# Fitting a nanobody to a DUF3145 domain-containing protein

A surface rich in charged side chains is costly to cover, because each group that loses its water needs a new partner. This site on a DUF3145 domain-containing protein mixes acidic and basic residues with aromatic and aliphatic ones across helices, strands and loops. All structures and binding outcomes here are computed by a model, and none is measured in an experiment.

Target: MPTRGVVYVHSSPPAVCPHVEWAIARVLGTPVRLEWTQQPADPTTVRAECSWSGRAGTGSELAAALRQWAMLRFEVTEEPSPGVDGERIMYAPGRGIFRASVSANGDIVVPEDRLRSLLATAAGPEALAHGLERLLGASWDTELEPYRHAGDGAPVTWLTQVG

Starting nanobody: EVQLLESGGGEVQPGGSLRLSCAASGFKDNNAGSGWYRQAPGKQREWVSTILNLGKTNYAESVKGRFTISRDNAKNTLYLQMSSLRAEDTAVYYCAKRGPSKNIEEAFGGRPSYWGQGTLVTVKP

Modelled complex:
């Protein structure tokens, strides 16, 4: 099933950039060259953004490929398609991957079973609040927010998955 | 129906202060975040500050320690307190929000869906 999404590479060391392009190219099956610009939140790094189209599940494959470089900060989105939920994936060094299904207008969807599990296991109000923040990805949002804004006015590369 | 209206701009001397306000209407208060951006003549628009929906604040390095973002949920109003203003702070300042009524692509990645018309801040050289 066809779908689309975005890869945001919020920060990469310049030396890693060719590896990022190669990893995206392997997933999409097409040559990739991104337009890297300086990251204001960390001037020793650069950022890039690309829109992609391809089959359902490509967002997860892109995130798995990029996860190979632990120093990156990145996000990957995938729009919902028939029978497949949309997805938001965030990664930050030292935190790892946050992954959630998303609604058509971008709200994070928390599965019922995870809420029930949290209610059953949380020891008091602080543990409950912490658990809700984890389910919502709050720590990833807080860390990534300064990096997200380097994309205003930056070029967007459009990529279509081949094969 | 969704509107953002900035106010509070004007001329100030270097070292002076201004408080910008942004009145918002037509939004659910559960959106990803609200923020301030600025655009100086001949330059690209740049991010200034964000307040996330759980209340965490973030600042561009160029304004950290001088500017403070805040909000009043009862009035649905976003504020930017600017202090120790410098000539390089001269710009049109925009209030912006990420909205849930756009496609998933625009809901994430830092791109605001809704923008105000802007308010001019001029810091004399």
């Amino acid at each position: 099933m066809p779908t689309r999404g975005v890869v945001y590479v919020h920060s990469s060391p310049p030396a890693v950039c060719p590896h990022v392009e190669w990893a995206i190219a392997r997933v999409l099956g097409t040559p990739v060259r991104l337009e890297w610009t300086q990251q204001p939140a960390d001037p020793t790094t650069v950022r890039a953004e690309c829109s992609w189209s391809g089959r359902a599940g490509t967002g997860s494959e892109l995130a798995a490929a990029l996860r190979q470089w632990a120093m990156l900060r990145f996000e990957v989105t995938e729009e919902p398609s028939p029978g497949v939920d949309g997805e938001r994936i965030m990664y930050a060094p030292g935190r790892g991957i946050f992954r959630a299904s998303v609604s058509a207008n971008g709200d994070i969807v928390v599965p019922e079973d995870r809420l029930r599990s949290l209610l059953a296991t949380a020891a008091g109000p602080e543990a409950l609040a912490h658990g809700l923040e984890r389910l919502l990805g709050a720590s990833w949002d807080t860390e990534l927010e300064p990096y997200r804004h380097a994309g205003d006015g930056a070029p967007v590369t459009w990529l279509t998955q081949v094969g | 129906e969704v509107q953002l209206l900035e106010s509070g701009g004007g001329e100030v001397q270097p070292g002076g202060s201004l408080r910008l306000s942004c009145a918002a209407s037509g939004f659910k208060d559960n959106n990803a975040g609200s923020g301030w951006y600025r655009q100086a003549p001949g330059k690209q628009r740049e991010w200034v500050s964000t307040i996330l929906n759980l209340g965490k604040t973030n600042y561009a390095e160029s304004v950290k320690g001088r500017f403070t973002i805040s909000r009043d949920n009862a009035k649905n109003t976003l504020y930017l307190q600017m202090s120790s203003l410098r000539a390089e702070d001269t710009a049109v300042y925009y209030c912006a929000k990420r909205g849930p009524s756009k496609n998933i692509e625009e809901a994430f990645g830092g791109r605001p869906s809704y923008w105000g018309q802007g308010t001019l801040v001029t810091v004399k050289p």

Numbering is sequential along each chain and follows no antibody scheme. Each trial makes one mutation in the reference, the best binder so far.

## CDR2 and the flank of CDR3

Trial 1. Where does T50K land relative to the starting reference?

Result: Far below it in predicted binding. The binder's T50 packs against target E145 and hydrogen-bonds to E145 and H149. With lysine, the model finds no reliable pose. The charge might suit E145, but the long side chain probably does not fit.

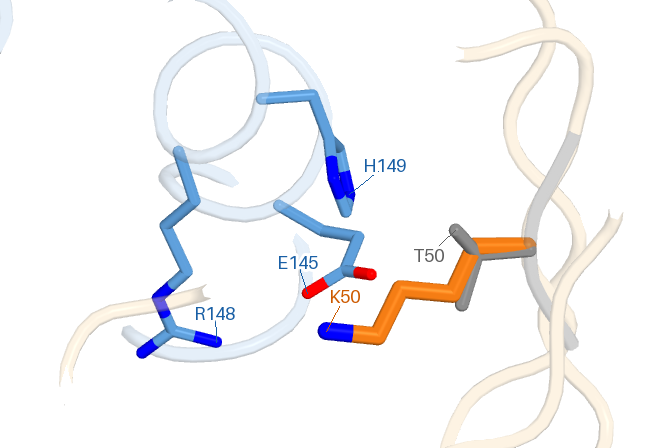
T50K overlaid on the reference pose, with the old side chain gray, the new one orange, and target E145, R148 and H149 blue. Here and below, any dashes link polar atoms that lie close in one sampled model; some don't hold up in repeat predictions, and the text doesn't count them.

Trial 2. If L54D were the only difference from the reference, would predicted binding remain the same?

Result: No, it would fall sharply. The binder's L54 only grazes target E133 and A138, yet the aspartate variant cannot be placed with confidence. Repulsion from E133 is a plausible cause.

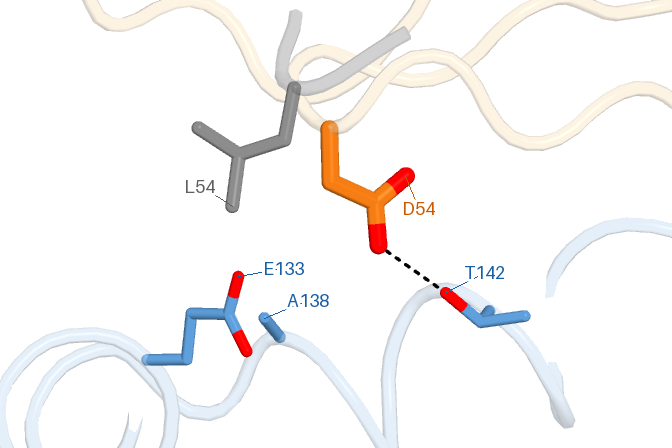
L54D beside target E133, A138 and T142.

Trial 3. What's the binding outcome of R111G?

Result: A large predicted reduction. R111, in CDR3, forms a salt bridge with target E49. Glycine removes that charge pair and may loosen the loop, and no dependable pose emerges.

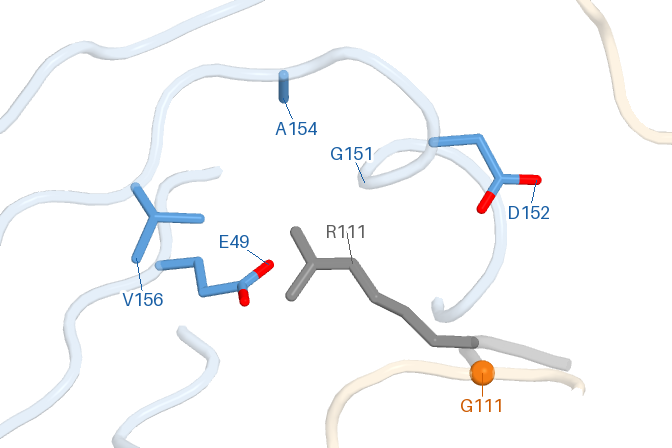
R111G overlaid on the reference pose, near target E49, D152, A154 and V156.

Trial 4. Where does N58S land relative to the reference?

Result: Above it in predicted binding, so N58S is carried forward. Both side chains pack against target E145. Elsewhere, binder L54 gains packing with target E133, while binder T50 loses its hydrogen bond to target H149 and binder E105 its salt bridge to target R4. The smaller serine may let CDR2 settle more comfortably against the helical surface.

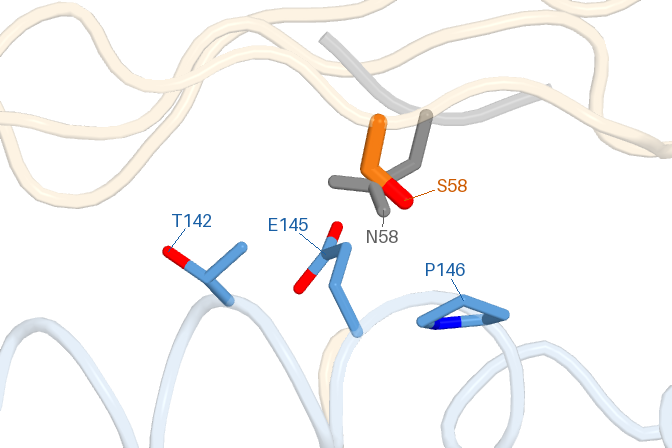
N58S beside target T142, E145 and P146.

Trial 5. With L52N as the only change, would predicted binding stay the same?

Result: No, it would drop steeply. The binder's L52 rests against target D141, whereas the asparagine variant has no reliable pose. The two side chains are similar in size, which suggests that a nonpolar surface matters here, even beside an acid.

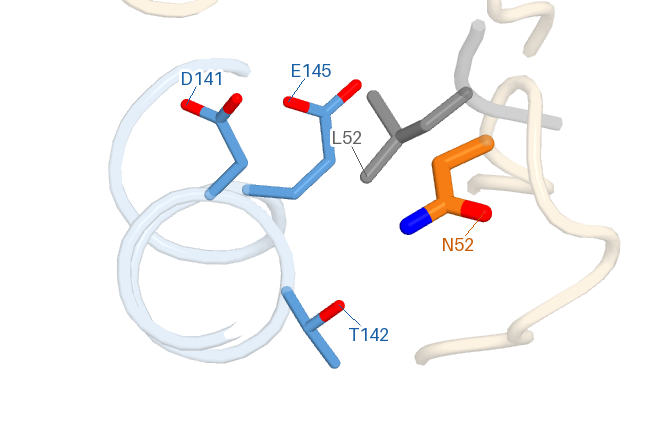
L52N beside target D141, T142 and E145.

Trial 6. What does T50H do to binding?

Result: A large predicted loss. The binder's T50 hydrogen-bonds to and lies against target E145, and histidine leaves the docking uncertain. Like lysine, it is larger than threonine, so limited room could explain both outcomes.

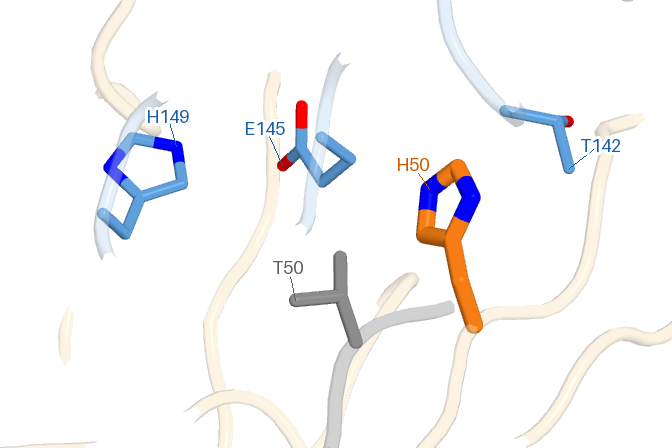
T50H beside target T142, E145 and H149.

## CDR3 and the target's strands

Trial 7. Where does F108G stand against the reference?

Result: Above it in predicted binding, and F108G joins N58S. The binder's F108 packs against target T77, R88, V102 and G106, whereas glycine only brushes target Y8 and R148. In the framework, Y37 gains packing with target H149 and W47 with target E145. Removing the ring may let the whole binder seat better, though the local contacts alone do not explain the gain.

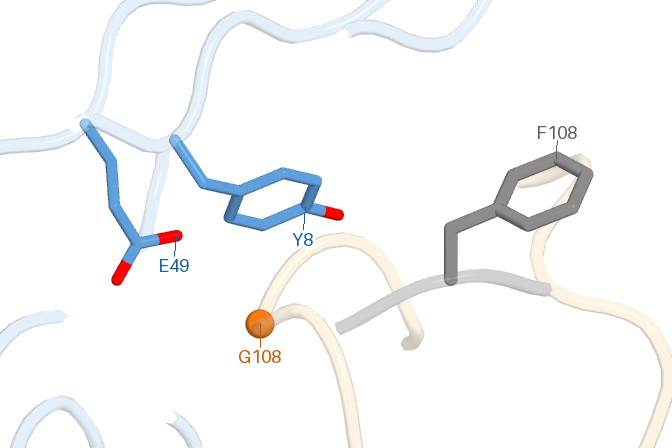
F108G, with the earlier binder overlaid on the new pose, near target Y8 and E49.

Trial 8. If R111G were the only difference from this new reference, would predicted binding hold steady?

Result: No, it would again fall sharply, with no trustworthy pose. The binder's R111 now only skims target E49, A154 and V156, so a lost salt bridge cannot be the whole explanation. Longer-range attraction or loop shape may contribute.

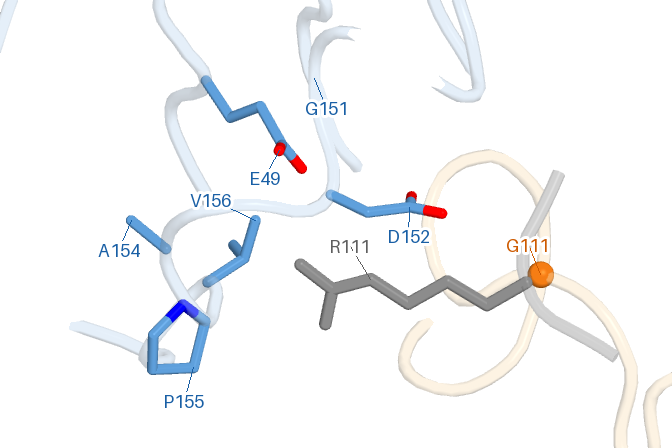
R111G overlaid on the reference pose, near target E49, A154, P155 and V156.

Trial 9. What's the binding outcome of R111Q?

Result: A predicted reduction, milder than with glycine. Arginine's light contacts with target E49, A154 and V156 give way to a glancing contact with D152. A long polar side chain seems to preserve part of arginine's role, with positive charge probably helping near these acids.

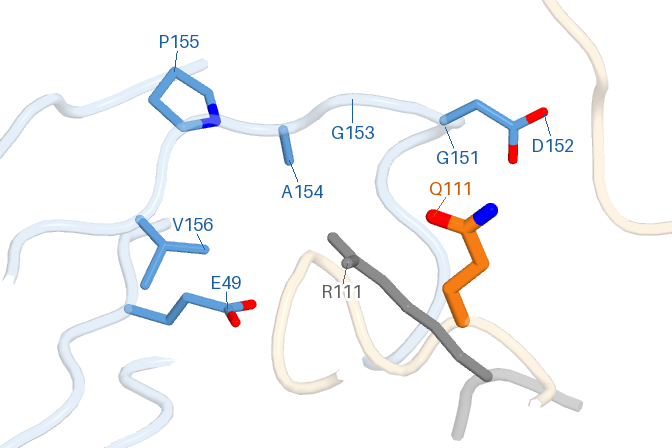
R111Q beside target E49, D152, A154 and V156.

Trial 10. Where does G109S land relative to the reference?

Result: On par in predicted binding, so glycine stays. The binder's G109 makes a backbone hydrogen bond with target Y8, while serine packs against that residue instead. Binder W47 also gains a hydrogen bond to target H149. These changes appear to cancel.

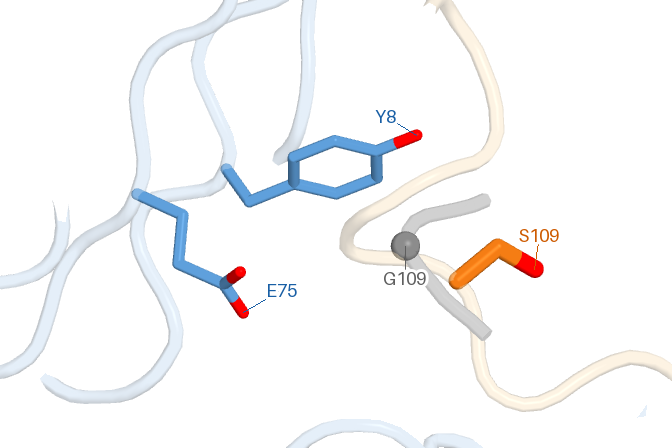
G109S beside target Y8 and E75.

## Across the helices, strands and loops

Trial 11. If L52F were the only change, would predicted binding remain the same?

Result: No, it would decrease. Leucine and phenylalanine both lie against target D141, T142 and E145, so the contacts do not explain the loss. Taken with L52N, it suggests a preference for a nonpolar side chain of moderate size.

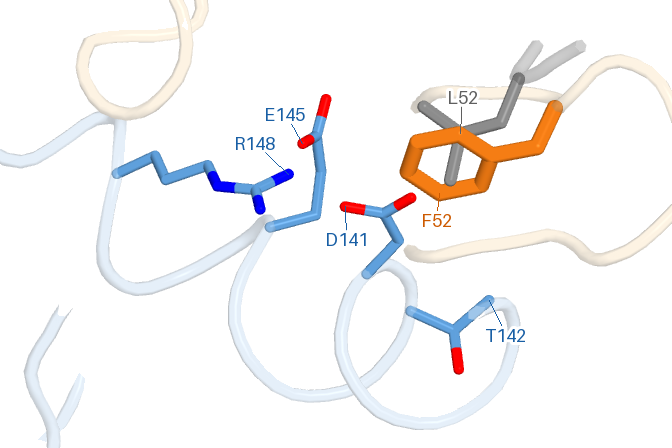
L52F beside target D141, T142, E145 and R148.

Trial 12. What's the binding outcome of A107F?

Result: No meaningful predicted shift, and alanine stays. The binder's A107 scarcely reaches target Y8, whereas phenylalanine covers target T77, R88, V102 and G106, the patch that binder F108 occupies in the starting design. The pose shifts, and binder W47 loses its packing with target E145. Filling this patch with a ring may come at the framework's expense.

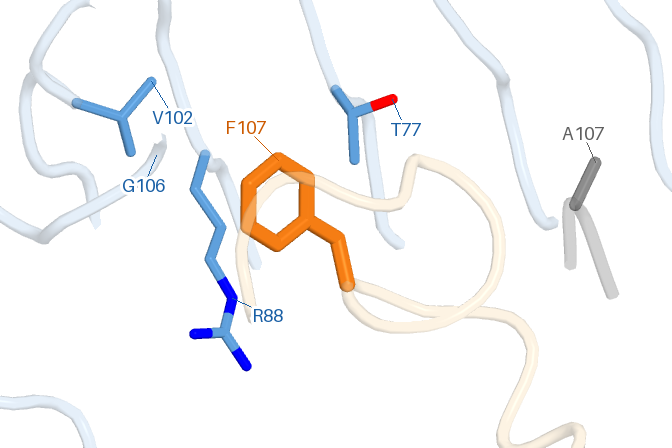
A107F, with the earlier binder overlaid on the new pose, near target T77, R88, V102 and G106.

Trial 13. Where does R98Y stand against the reference?

Result: Far below it in predicted binding. The binder's R98 forms a salt bridge with target E145, despite the like charge of target R148 nearby. Tyrosine gives no reliable pose, probably because a bulky neutral ring cannot replace that charge pair.

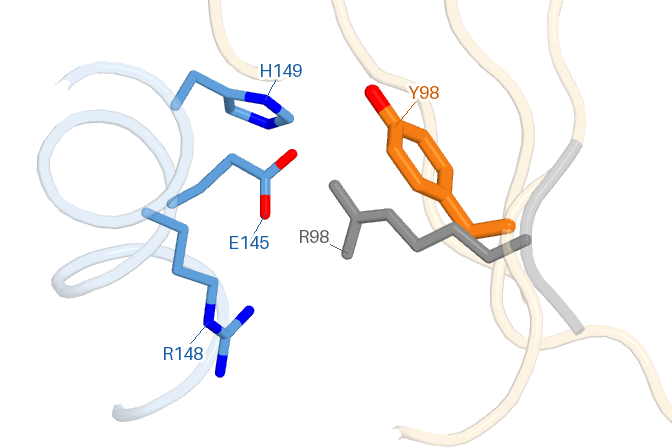
R98Y overlaid on the reference pose, near target E145, R148 and H149.

Trial 14. With K102E as the only difference, would predicted binding stay the same?

Result: Yes, roughly, and lysine is retained. The binder's K102 just brushes target N105, and glutamate makes no lasting contact. Binder E105 gains packing with target G5, while binder W47 loses it with target E145. Tolerance of a charge reversal suggests an exposed side chain in this pose.

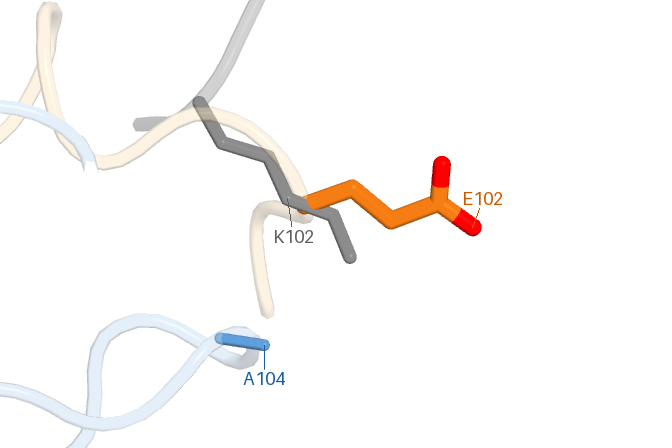
K102E, with the earlier binder overlaid on the new pose, near target A104.

Trial 15. What does S58R do to binding?

Result: A large predicted reduction. The binder's S58 sits against target E145, and with arginine the model cannot settle on a pose. Serine ranks above both asparagine and arginine, so small size seems to matter more here than complementary charge.

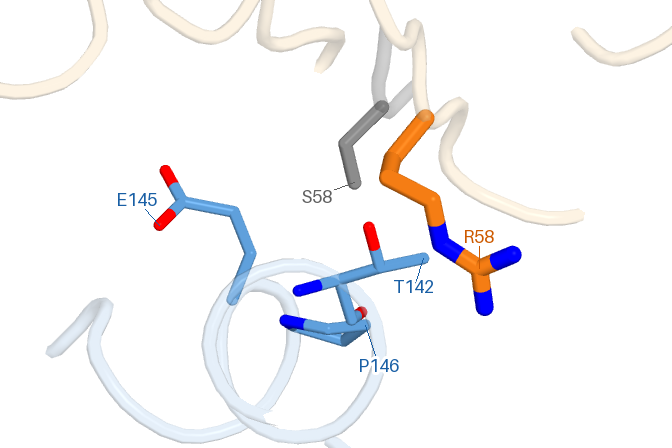
S58R beside target T142, E145 and P146.

Trial 16. Where does G110F land relative to the reference?

Result: Above it in predicted binding, so G110F is kept. The binder's G110 only grazes target R148 and H149, while phenylalanine packs against target Y8, H10, E75 and R148. The ring plausibly suits these aromatic neighbours and the flat end of the arginine.

Binder I104 and E106 gain backbone hydrogen bonds to target Y8, and binder E105 gains packing with target E79. Binder Y37, W47 and L54 lose packing with target H149, E145 and L136, respectively, a cost the new contacts apparently outweigh.

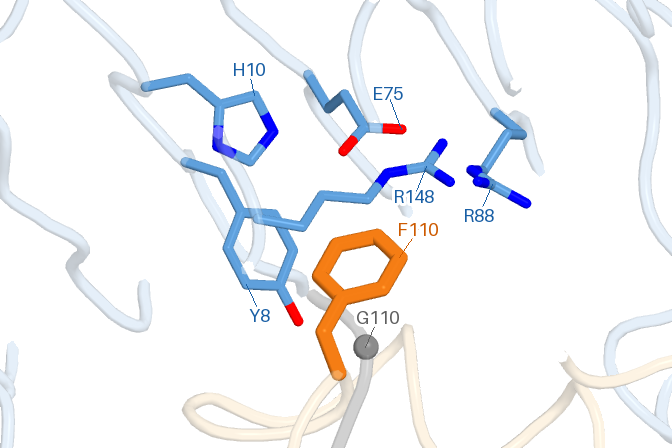
G110F beside target Y8, H10, E75, R88 and R148.

## The whole interface

The best design combines N58S, F108G and G110F. It ranks far above the start in predicted binding, and its interface is modelled with confidence.

Final nanobody: EVQLLESGGGEVQPGGSLRLSCAASGFKDNNAGSGWYRQAPGKQREWVSTILNLGKTSYAESVKGRFTISRDNAKNTLYLQMSSLRAEDTAVYYCAKRGPSKNIEEAGGFRPSYWGQGTLVTVKP

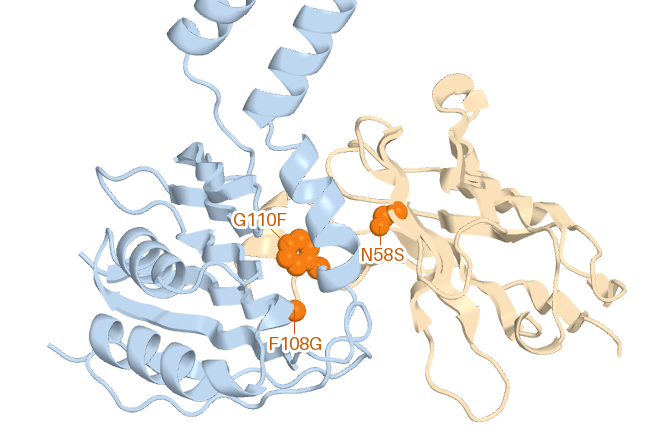
The final complex, with the target pale blue, the binder pale orange and the side chains that differ from the start as orange spheres.

Around target E145, the predictions favor small hydroxyl-bearing side chains at binder positions 50 and 58, with arginine at 98 supplying the salt bridge. They prefer leucine at binder position 52, against target D141. Framework Y37 and W47 meet target H149, though neither is varied here.

Along the strands, the predictions favor phenylalanine at binder position 110, against target Y8 and H10, and glycine at 108, whose backbone now hydrogen-bonds to target E49. They also favor arginine at binder position 111, which ends up hydrogen-bonded to the backbone of target A154.

In the binder, the predictions argue against bulky residues at 50 or 58, asparagine or phenylalanine at 52, an acid at 54, and the loss of arginine at 98 or 111.